# Editing an antibody against a LysR family regulator

The target, a Streptomycetaceae LysR family transcriptional regulator, possibly a single domain: MADEVRSVMPSIRQARAALDELEDALVDREVDVPDLSAGLRVTPMGAVLVQLRPLLPTELLLIAEALRH

The starting antibody Fv: VH: QVQLQESGPGLVKPSETLSLTCTVSGGSGFDDYYYWGWIRQPPGKGLEWIGSIKASGRTYYNPSLKSRVTISVDTSKNQFSLKMNSMTAADTAVYYCARAEDEFDFERMVFLDLTLAYWGQGTLVTVSS VL: QSALTQPPSVSGAPGQRVAISCTGSSAVNLAKTFVHWYQQLPRTAPKLLIYGNSVRASGVPDRFSGSQSGTSASLVITGLQPEDEADYFCQSTVSSGRILVFGTGTKVTVL

Modelled complex:
């Protein structure tokens, strides 16, 4: 248990940092798509994936518009 | 284990700027995973979060205070600082620095949002002529 | 109002049970966020007690428990001890978990 936690914590921290970067970028561009994370998933190969919450179609359009400018 | 210590003047005149520094020792240092925060508490009253900073320099502020608050970090000195402009008697409080992190729940595989597990001892700042 | 609402005070005799509520506002929906609890003994800094609604911080006795239901959270102290006399604050977040909001605080008195 403790050893397993220690082995994945670096990847979990990287995932938090990546989420922070994305959410900060959205805030900086005034894109109203908050609280993106729905948790993490660890693959059989040991990769840590970020699960995103379901997004409204309007949220996808807001992101697309921000990326165009 | 991380330790935090506030330093700065205990008396500030009305309309002047408060300047506090938090010195961080022990622990993992200034990893960008952590948030370094300031919280205040008027005597006999509740806690108010002022703002936080990451080692990268990214800041997050209480919207009600944002116009007069600046938080900065100097990783080479293991310090982060608070400046608060236009002080009034209502700003008299104990000021705490703290380290926050986004706790992770391995049973649910989700982040639990920011908690403040490590606090300084606090320093009283009185605003008086 | 951006603060979380708590009763100003609760009291109980040694050995009894007390409960402290924490309710959100229009700005902070506790059904969609996690709630954390802090204990503040007189003239000391707050200490993290419960996080993630119900997880006890290291060294916190089993008589402290937390829960969340609907738009409200609760801290329960069973087997109340004289040393539990303190102020208790709930805390949650807004804006993707990076803006912190505290409750109004509850003084627990042991009779």
């Amino acid at each position: 248990m403790a050893d397993e936690v220690r082995s994945v914590m670096p990847s979990i921290r990287q995932a938090r940092a990546a989420l922070d970067e994305l959410e900060d970028a959205l805030v900086d561009r005034e894109v109203d798509v908050p609280d993106l994370s729905a948790g993490l998933r660890v693959t059989p190969m040991g990769a840590v994936l970020v699960q995103l919450r379901p997004l409204l179609p309007t949220e996808l359009l807001l992101i697309a518009e921000a990326l165009r400018h | 284990q991380v330790q935090l210590q506030e330093s700065g003047p205990g008396l500030v005149k009305p309309s002047e700027t408060l300047s506090l520094t938090c010195t961080v020792s022990g622990g993992s240092g200034f990893d960008d995973y952590y948030y370094w925060g300031w919280i205040r508490q008027p005597p006999g009253k509740g806690l108010e979060w002022i703002g936080s900073i990451k080692a990268s320099g990214r800041t997050y502020y209480n919207p009600s205070l944002k116009s007069r608050v600046t938080i900065s970090v100097d990783t080479s000195k293991n310090q982060f600082s608070l400046k608060m402009n236009s002080m009034t008697a209502a700003d008299t409080a104990v000021y705490y620095c703290a380290r926050a992190e986004d706790e992770f729940d391995f049973e649910r595989m989700v982040f639990l949002d920011l908690t403040l597990a490590y606090w300084g001892q606090g320093t009283l700042v009185t605003v008086s002529s | 109002q951006s603060a979380l609402t708590q009763p100003p005070s609760v009291s109980g005799a040694p050995g009894q049970r007390v409960a402290i509520s924490c309710t959100g506002s229009s700005a902070v929906n506790l059904a969609k966020t996690f709630v954390h609890w802090y204990q503040q003994l007189p003239r000391t800094a707050p200490k993290l007690l419960i996080y993630g609604n119900s997880v006890r911080a290291s060294g916190v006795p089993d008589r402290f428990s937390g829960s969340q239901s609907g738009t409200s959270a609760s801290l329960v102290i069973t087997g109340l001890q004289p040393e539990d006399e303190a102020d208790y604050f709930c805390q949650s977040t807004v804006s993707s978990g990076r803006i912190l909001v505290f409750g109004t605080g509850t003084k627990v008195t042991v009779l």

Antibody residues are prefixed H: (heavy) or L: (light) and numbered sequentially along each chain; unprefixed residues are the target's.

The site has a helical stretch that runs from hydrophobic Val5, Met9 and Ile12, past Arg13 and Arg16, to acidic Asp20, Glu23, Asp24 and Asp28. Nearby are a loop carrying Pro34 and Asp35 and a strand carrying Gly39 and Leu40.

All structures and binding changes here come from computation, not laboratory measurement. Each round edits the incumbent, the best design so far.

## Round 1: L:glycine 97 to arginine

Problem: Is this variant predicted to bind more strongly, more weakly or equally?

Solution: More strongly, and it becomes the incumbent. L:Gly97, in CDR-L3, only grazes Asp35, and the arginine makes no lasting target contact, so the contacts leave the gain unexplained.

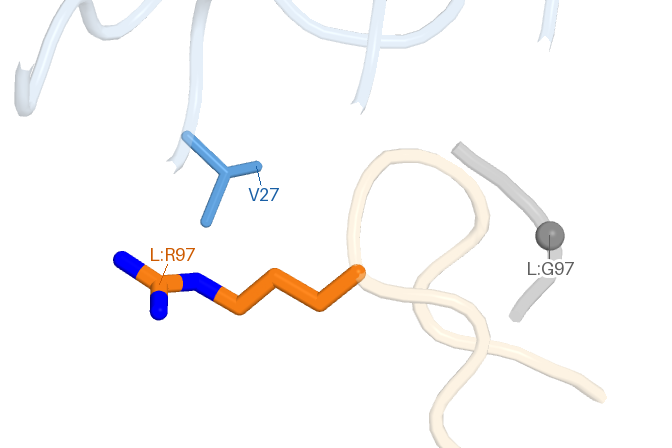
L:glycine 97 to arginine near Val27, with the old binder overlaid on the new pose (old side chain gray, new orange, target blue). The close-ups each come from a single predicted structure, whose polar contacts are dashed; only those that persist from model to model count as bonds in the text.

## Round 2: H:tyrosine 34 to lysine, H:lysine 54 to asparagine, H:phenylalanine 111 to threonine, L:serine 95 to lysine

Problem: Which better describes this variant, a stronger or a weaker predicted binder?

Solution: A much weaker one, with no reliable placement on the target. In the incumbent, H:Tyr34 brushes Arg13, H:Lys54 pairs with Asp20, H:Phe111 rests on Ile12, Arg16 and Leu40, and L:Ser95 hydrogen-bonds to Asp35. Giving up both a salt bridge and an aromatic ring may be costly.

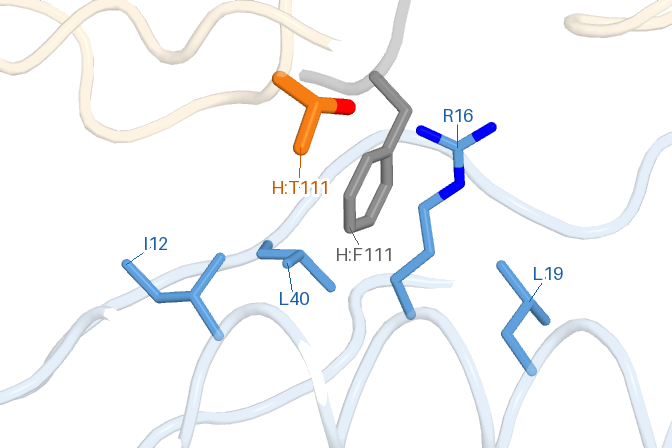
H:phenylalanine 111 to threonine, with Ile12, Arg16, Leu19 and Leu40.

## Round 3: L:serine 96 to glutamine

Problem: Does this edit weaken predicted binding?

Solution: No, it looks about unchanged, and the incumbent stays. The longer glutamine lies against Glu23, Val27 and Pro34, which serine only skims, and hydrogen-bonds to the Asp35 backbone. Extra contact need not bring a gain.

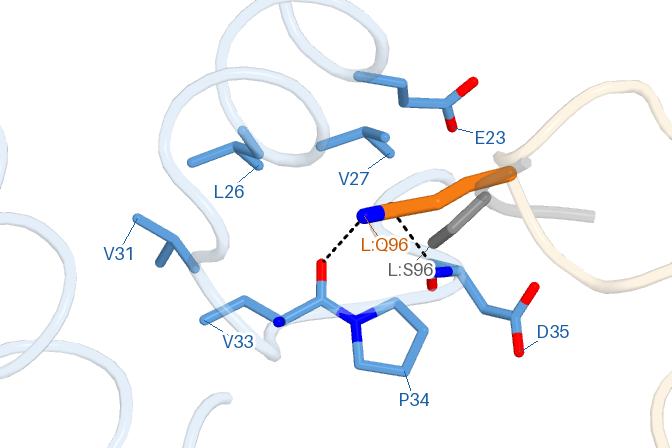
L:serine 96 to glutamine, with Glu23, Val27, Pro34 and Asp35.

## Round 4: H:lysine 54 to valine, H:phenylalanine 106 to leucine, L:serine 95 to methionine, L:arginine 97 to asparagine

Problem: Where does the prediction fall: stronger, weaker or unchanged?

Solution: Far weaker, and the modelled arrangement is uncertain. Valine cannot form H:Lys54's salt bridge to Asp20, and leucine offers less surface than H:Phe106 spreads over Val5, Met9 and Ile12. Methionine also lacks L:Ser95's hydrogen-bonding hydroxyl. No edit can be singled out.

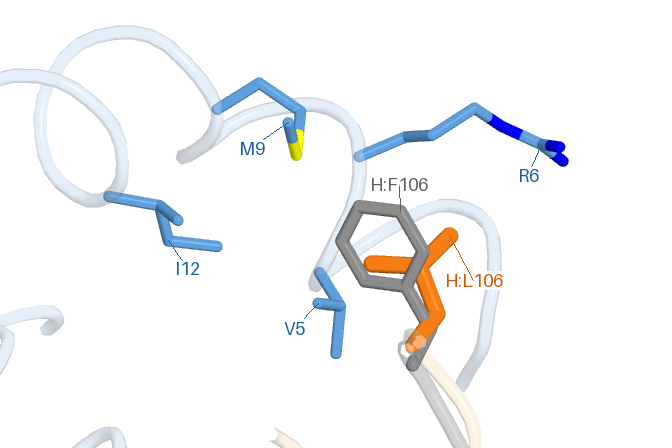
H:phenylalanine 106 to leucine, with Val5, Arg6, Met9 and Ile12.

## Round 5: H:aspartate 113 to glycine, L:threonine 93 to glutamine, L:arginine 98 to histidine

Problem: Is this a stronger or a weaker predicted binder than the incumbent?

Solution: A stronger one, so these edits carry forward. L:Arg98 forms a salt bridge with Asp20 but sits near the equally positive Arg16. Histidine, mostly neutral, hydrogen-bonds to Asp20 and plausibly relieves that repulsion. The other positions make no steady contact, though they may share the credit.

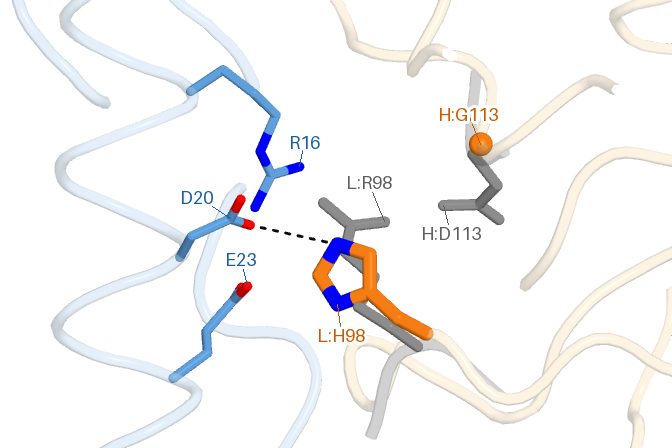
L:arginine 98 to histidine and H:aspartate 113 to glycine, with Arg16, Asp20 and Glu23.

## Round 6: H:arginine 58 to isoleucine, H:aspartate 102 to glutamate, H:phenylalanine 111 to isoleucine, L:serine 96 to threonine

Problem: Do these edits weaken modelled binding?

Solution: Yes, greatly, and no trustworthy complex emerges. Isoleucine can supply neither H:Arg58's salt bridges to Asp24 and Asp28 nor H:Phe111's flat ring. The milder edits affect H:Asp102, paired with Arg16, and L:Ser96, bonded to Asp35.

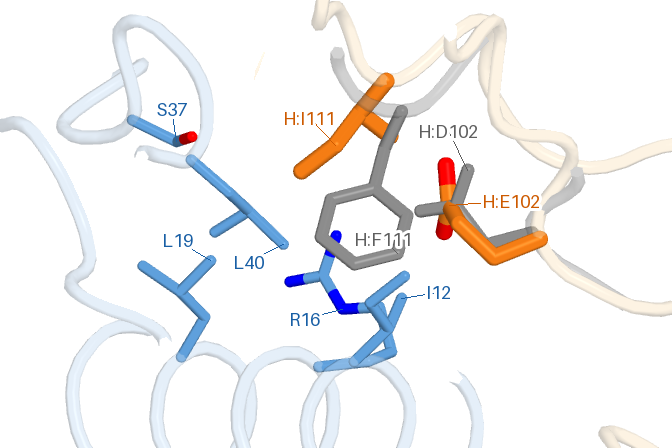
H:phenylalanine 111 to isoleucine and H:aspartate 102 to glutamate, overlaid on the earlier pose, with Ile12, Arg16, Leu19 and Leu40.

## Round 7: H:aspartate 31 to asparagine, H:tyrosine 35 to tryptophan, H:phenylalanine 111 to tyrosine, L:serine 96 to arginine

Problem: Is binding expected to rise, fall or hold?

Solution: It is expected to fall sharply, with the binder's position left in doubt. H:Tyr35 loses the hydroxyl it offers Asp20, while H:Phe111 gains one in largely hydrophobic surroundings. Either could hurt, as could the added bulk at L:96 or the lost charge near Arg13.

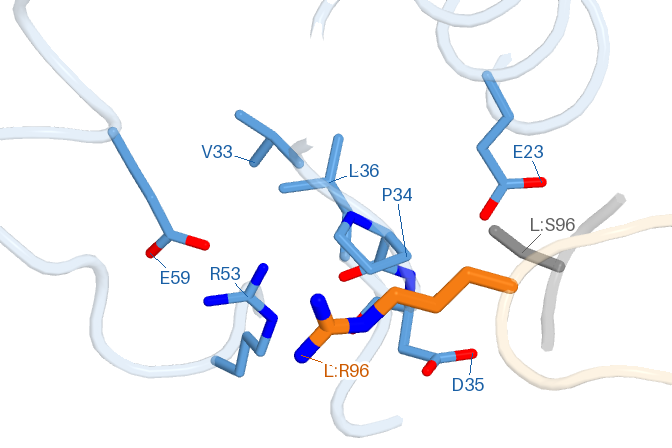
L:serine 96 to arginine, overlaid on the earlier pose, with Glu23, Pro34, Asp35 and Glu59.

## Round 8: L:alanine 57 to proline

Problem: Does this make a stronger or a weaker predicted binder?

Solution: Neither; it is roughly equivalent and is not kept. This CDR-L2 position stays clear of the target with either residue.

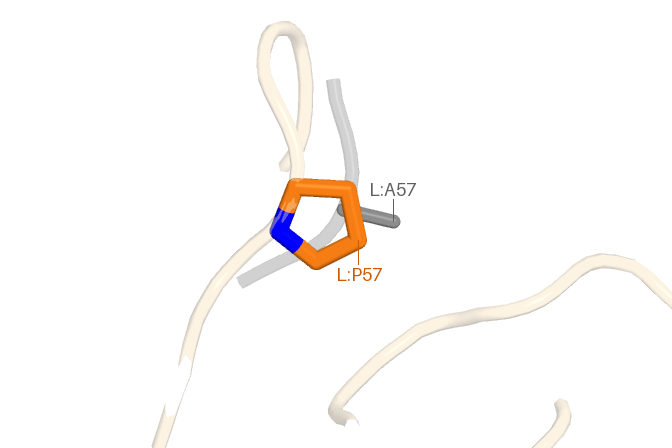
L:alanine 57 to proline, with no target residue near enough to draw.

## Round 9: H:tyrosine 33 to leucine, H:tyrosine 34 to phenylalanine, H:phenylalanine 111 to histidine, L:serine 96 to aspartate

Problem: Do these edits weaken computed binding?

Solution: Yes, severely. H:His111 keeps Arg16 but loses Ile12, Leu19 and Leu40, suggesting that a smaller, polar ring suits this patch poorly. H:Leu33 trades Arg16 for Ala17, H:Phe34 no longer brushes Arg13, and L:Asp96 puts negative charge beside Glu23 and Asp35.

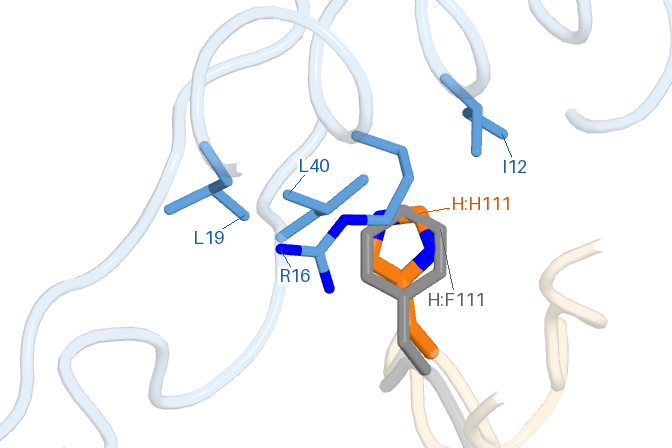
H:phenylalanine 111 to histidine, with Ile12, Arg16, Leu19 and Leu40.

## Round 10: H:tyrosine 34 to alanine, H:tyrosine 60 to tryptophan, H:phenylalanine 106 to threonine

Problem: Sort this variant by predicted binding: stronger, weaker or unchanged.

Solution: Weaker. H:Trp60 loses tyrosine's hydrogen bond and packing with Asp24, H:Thr106 meets Val5 instead of Met9 and Ile12, and H:Ala34 misses Arg13. A salt bridge appears between H:Glu101 and Arg13, but the one between H:Lys54 and Asp20 breaks.

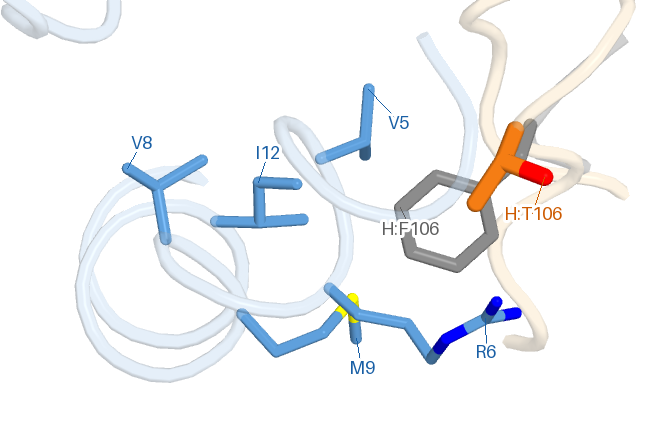
H:phenylalanine 106 to threonine, with Val5, Val8, Met9 and Ile12.

## Round 11: H:leucine 114 to aspartate, L:serine 96 to glutamine, L:isoleucine 99 to leucine, L:leucine 100 to serine

Problem: Which fits this variant, stronger or weaker predicted binding?

Solution: Stronger, and it becomes the incumbent. Of the edited residues only L:Gln96 touches the target, resting on Val27 in place of serine's contacts with Glu23 and Asp35. Elsewhere H:Asp31 gains a salt bridge to Arg13, and L:Ser95 loses its bond to Asp35. The glutamine alone made little difference in round 3, so the other edits may help indirectly.

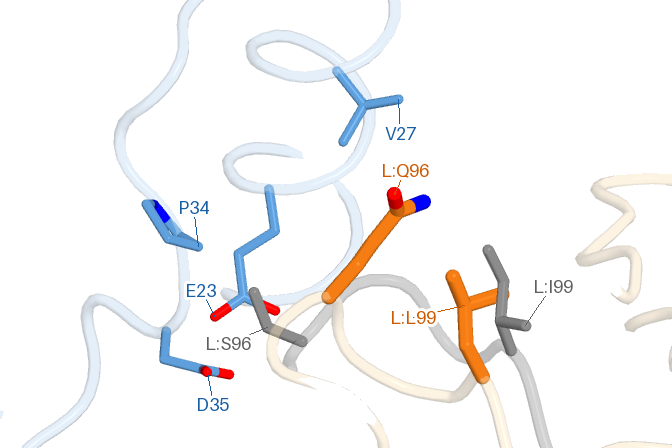
L:serine 96 to glutamine and L:isoleucine 99 to leucine, with Glu23, Val27, Pro34 and Asp35.

## Round 12: H:tyrosine 33 to arginine, H:tyrosine 35 to glutamate, H:phenylalanine 106 to valine, L:serine 95 to lysine

Problem: Is predicted binding weakened?

Solution: Yes. H:Arg33 brings positive charge against Arg13, which loses its salt bridge with H:Asp31. H:Glu35 gives up tyrosine's hold on Asp20, perhaps through repulsion. The small H:Val106 keeps Val5 but loses Met9 and Ile12, while L:Lys95 only grazes Asp35.

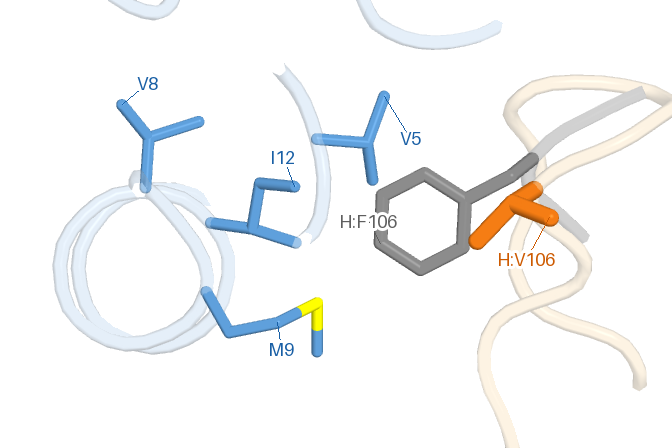
H:phenylalanine 106 to valine, with Val5, Val8, Met9 and Ile12.

## Round 13: H:aspartate 102 to asparagine, H:phenylalanine 106 to tyrosine, L:serine 95 to leucine

Problem: Is the predicted result stronger binding, weaker binding or no change?

Solution: Weaker binding. Neutral H:Asn102 still touches Arg16 but loses the salt bridge, a plausible cause. H:Tyr106 retains phenylalanine's contacts, and L:Leu95 sets a hydrophobic group against charged Asp35; either may also contribute.

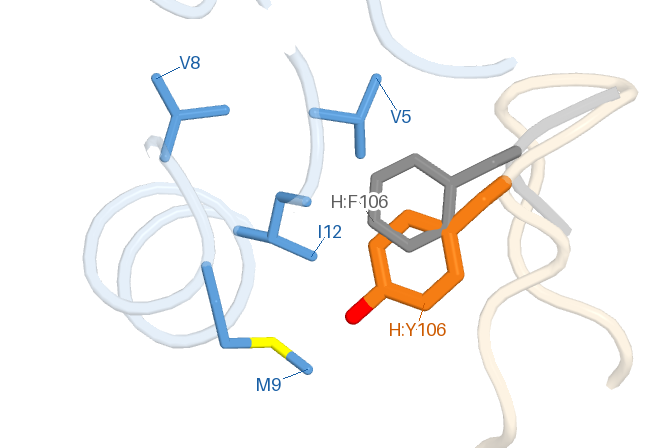
H:phenylalanine 106 to tyrosine, with Val5, Val8, Met9 and Ile12.

## Round 14: L:serine 95 to asparagine

Problem: Is this variant modelled as a stronger or a weaker binder?

Solution: Neither; it about matches the incumbent, which stays. Both small polar residues merely skim the loop around Pro34. Elsewhere L:Gln93 gains a hydrogen bond to Asp35, while H:Tyr33 slips off Arg16.

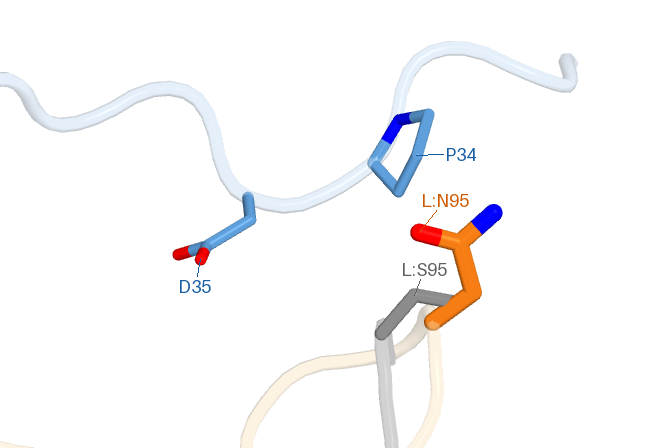
L:serine 95 to asparagine, with Pro34 and Asp35.

## Round 15: H:aspartate 102 to glutamate, H:phenylalanine 111 to leucine, L:arginine 97 to valine

Problem: Do these edits reduce expected binding?

Solution: Yes, by a wide margin. H:Glu102 preserves the Arg16 salt bridge, and L:Val97 removes a positive charge near Arg16 and touches Glu23. However, H:Leu111 loses Ile12, Leu19 and Leu40, suggesting that hydrophobicity alone is insufficient here. H:Met109 also shifts its packing from Leu40 to Val42, and H:Asp31's salt bridge breaks.

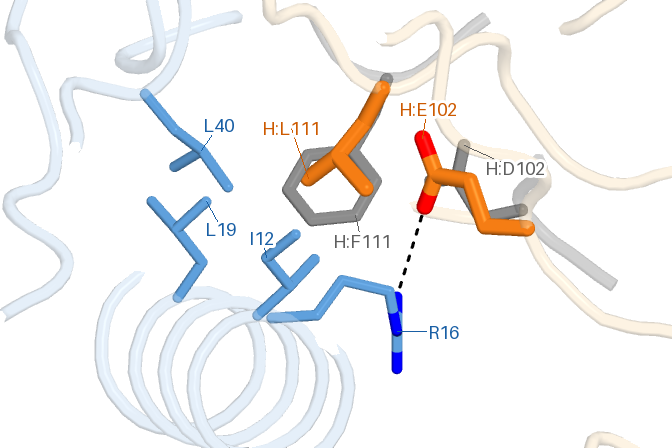
H:phenylalanine 111 to leucine and H:aspartate 102 to glutamate, with Ile12, Arg16, Leu19 and Leu40.

## Round 16: H:tyrosine 35 to tryptophan, H:phenylalanine 104 to tyrosine, L:serine 95 to tyrosine, L:arginine 97 to lysine

Problem: Stronger, weaker or unchanged: what is the prediction?

Solution: Much weaker. H:Tyr104 leaves Ile12 and hydrogen-bonds to the Leu40 backbone, possibly displacing H:Met109, which loses its backbone bond and packing there. H:Trp35 still bonds to Asp20 but no longer packs against it, and H:Asp31 releases Arg13. L:Tyr95's new bond to Asp35 apparently cannot compensate, and L:Lys97 makes no lasting contact.

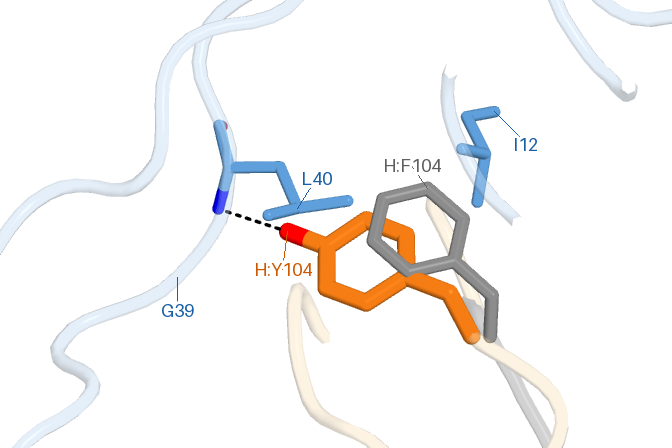
H:phenylalanine 104 to tyrosine, with Ile12, Gly39 and Leu40.

## The final design

The best design comes from round 11 and also carries the edits of rounds 1 and 5. It is predicted to bind far better than the start, with a confidently modelled interface.

Its sequence: VH: QVQLQESGPGLVKPSETLSLTCTVSGGSGFDDYYYWGWIRQPPGKGLEWIGSIKASGRTYYNPSLKSRVTISVDTSKNQFSLKMNSMTAADTAVYYCARAEDEFDFERMVFLGDTLAYWGQGTLVTVSS VL: QSALTQPPSVSGAPGQRVAISCTGSSAVNLAKTFVHWYQQLPRTAPKLLIYGNSVRASGVPDRFSGSQSGTSASLVITGLQPEDEADYFCQSQVSQRHLSVFGTGTKVTVL

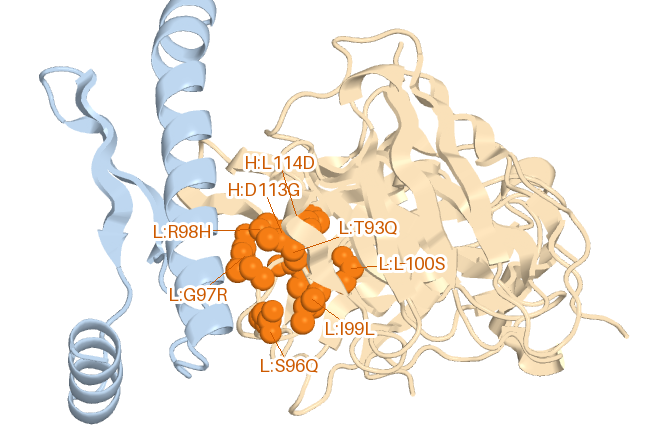
The final complex, target pale blue and binder pale orange, with side chains that differ from the start as orange spheres.

## What this target wants

The predictions favor a hydrophobic CDR-H3: H:Phe104 on Ile12 and Leu40, H:Phe106 on Val5, Met9 and Ile12, and H:Phe111 on Ile12, Arg16, Leu19 and Leu40. Alongside, H:Met109 bonds backbone to backbone with Leu40, and H:Val110 covers Gly39. Every variant replacing one of these phenylalanines fares worse, and far worse whenever H:Phe111 goes, although other edits always come along.

They also favor matched charges. Acidic H:Asp31 and H:Asp102 meet Arg13 and Arg16, while basic H:Lys54 meets Asp20 and H:Arg58 meets Asp24 and Asp28. Tyrosines complete the surface, with H:Tyr33 lying against Arg13 and Arg16, H:Tyr35 bonding to Asp20 and H:Tyr60 to Asp24.

CDR-L3 appears more adaptable, accepting serine or asparagine at L:95, serine or glutamine at L:96, and histidine at L:98.

The predictions discourage shrinking the phenylalanines or making them polar, removing the heavy chain's salt bridges, and swapping the hydrogen-bonding tyrosines for tryptophan. Like charges facing each other generally look unfavorable too, though L:Arg97 near Arg16 shows that this is not absolute.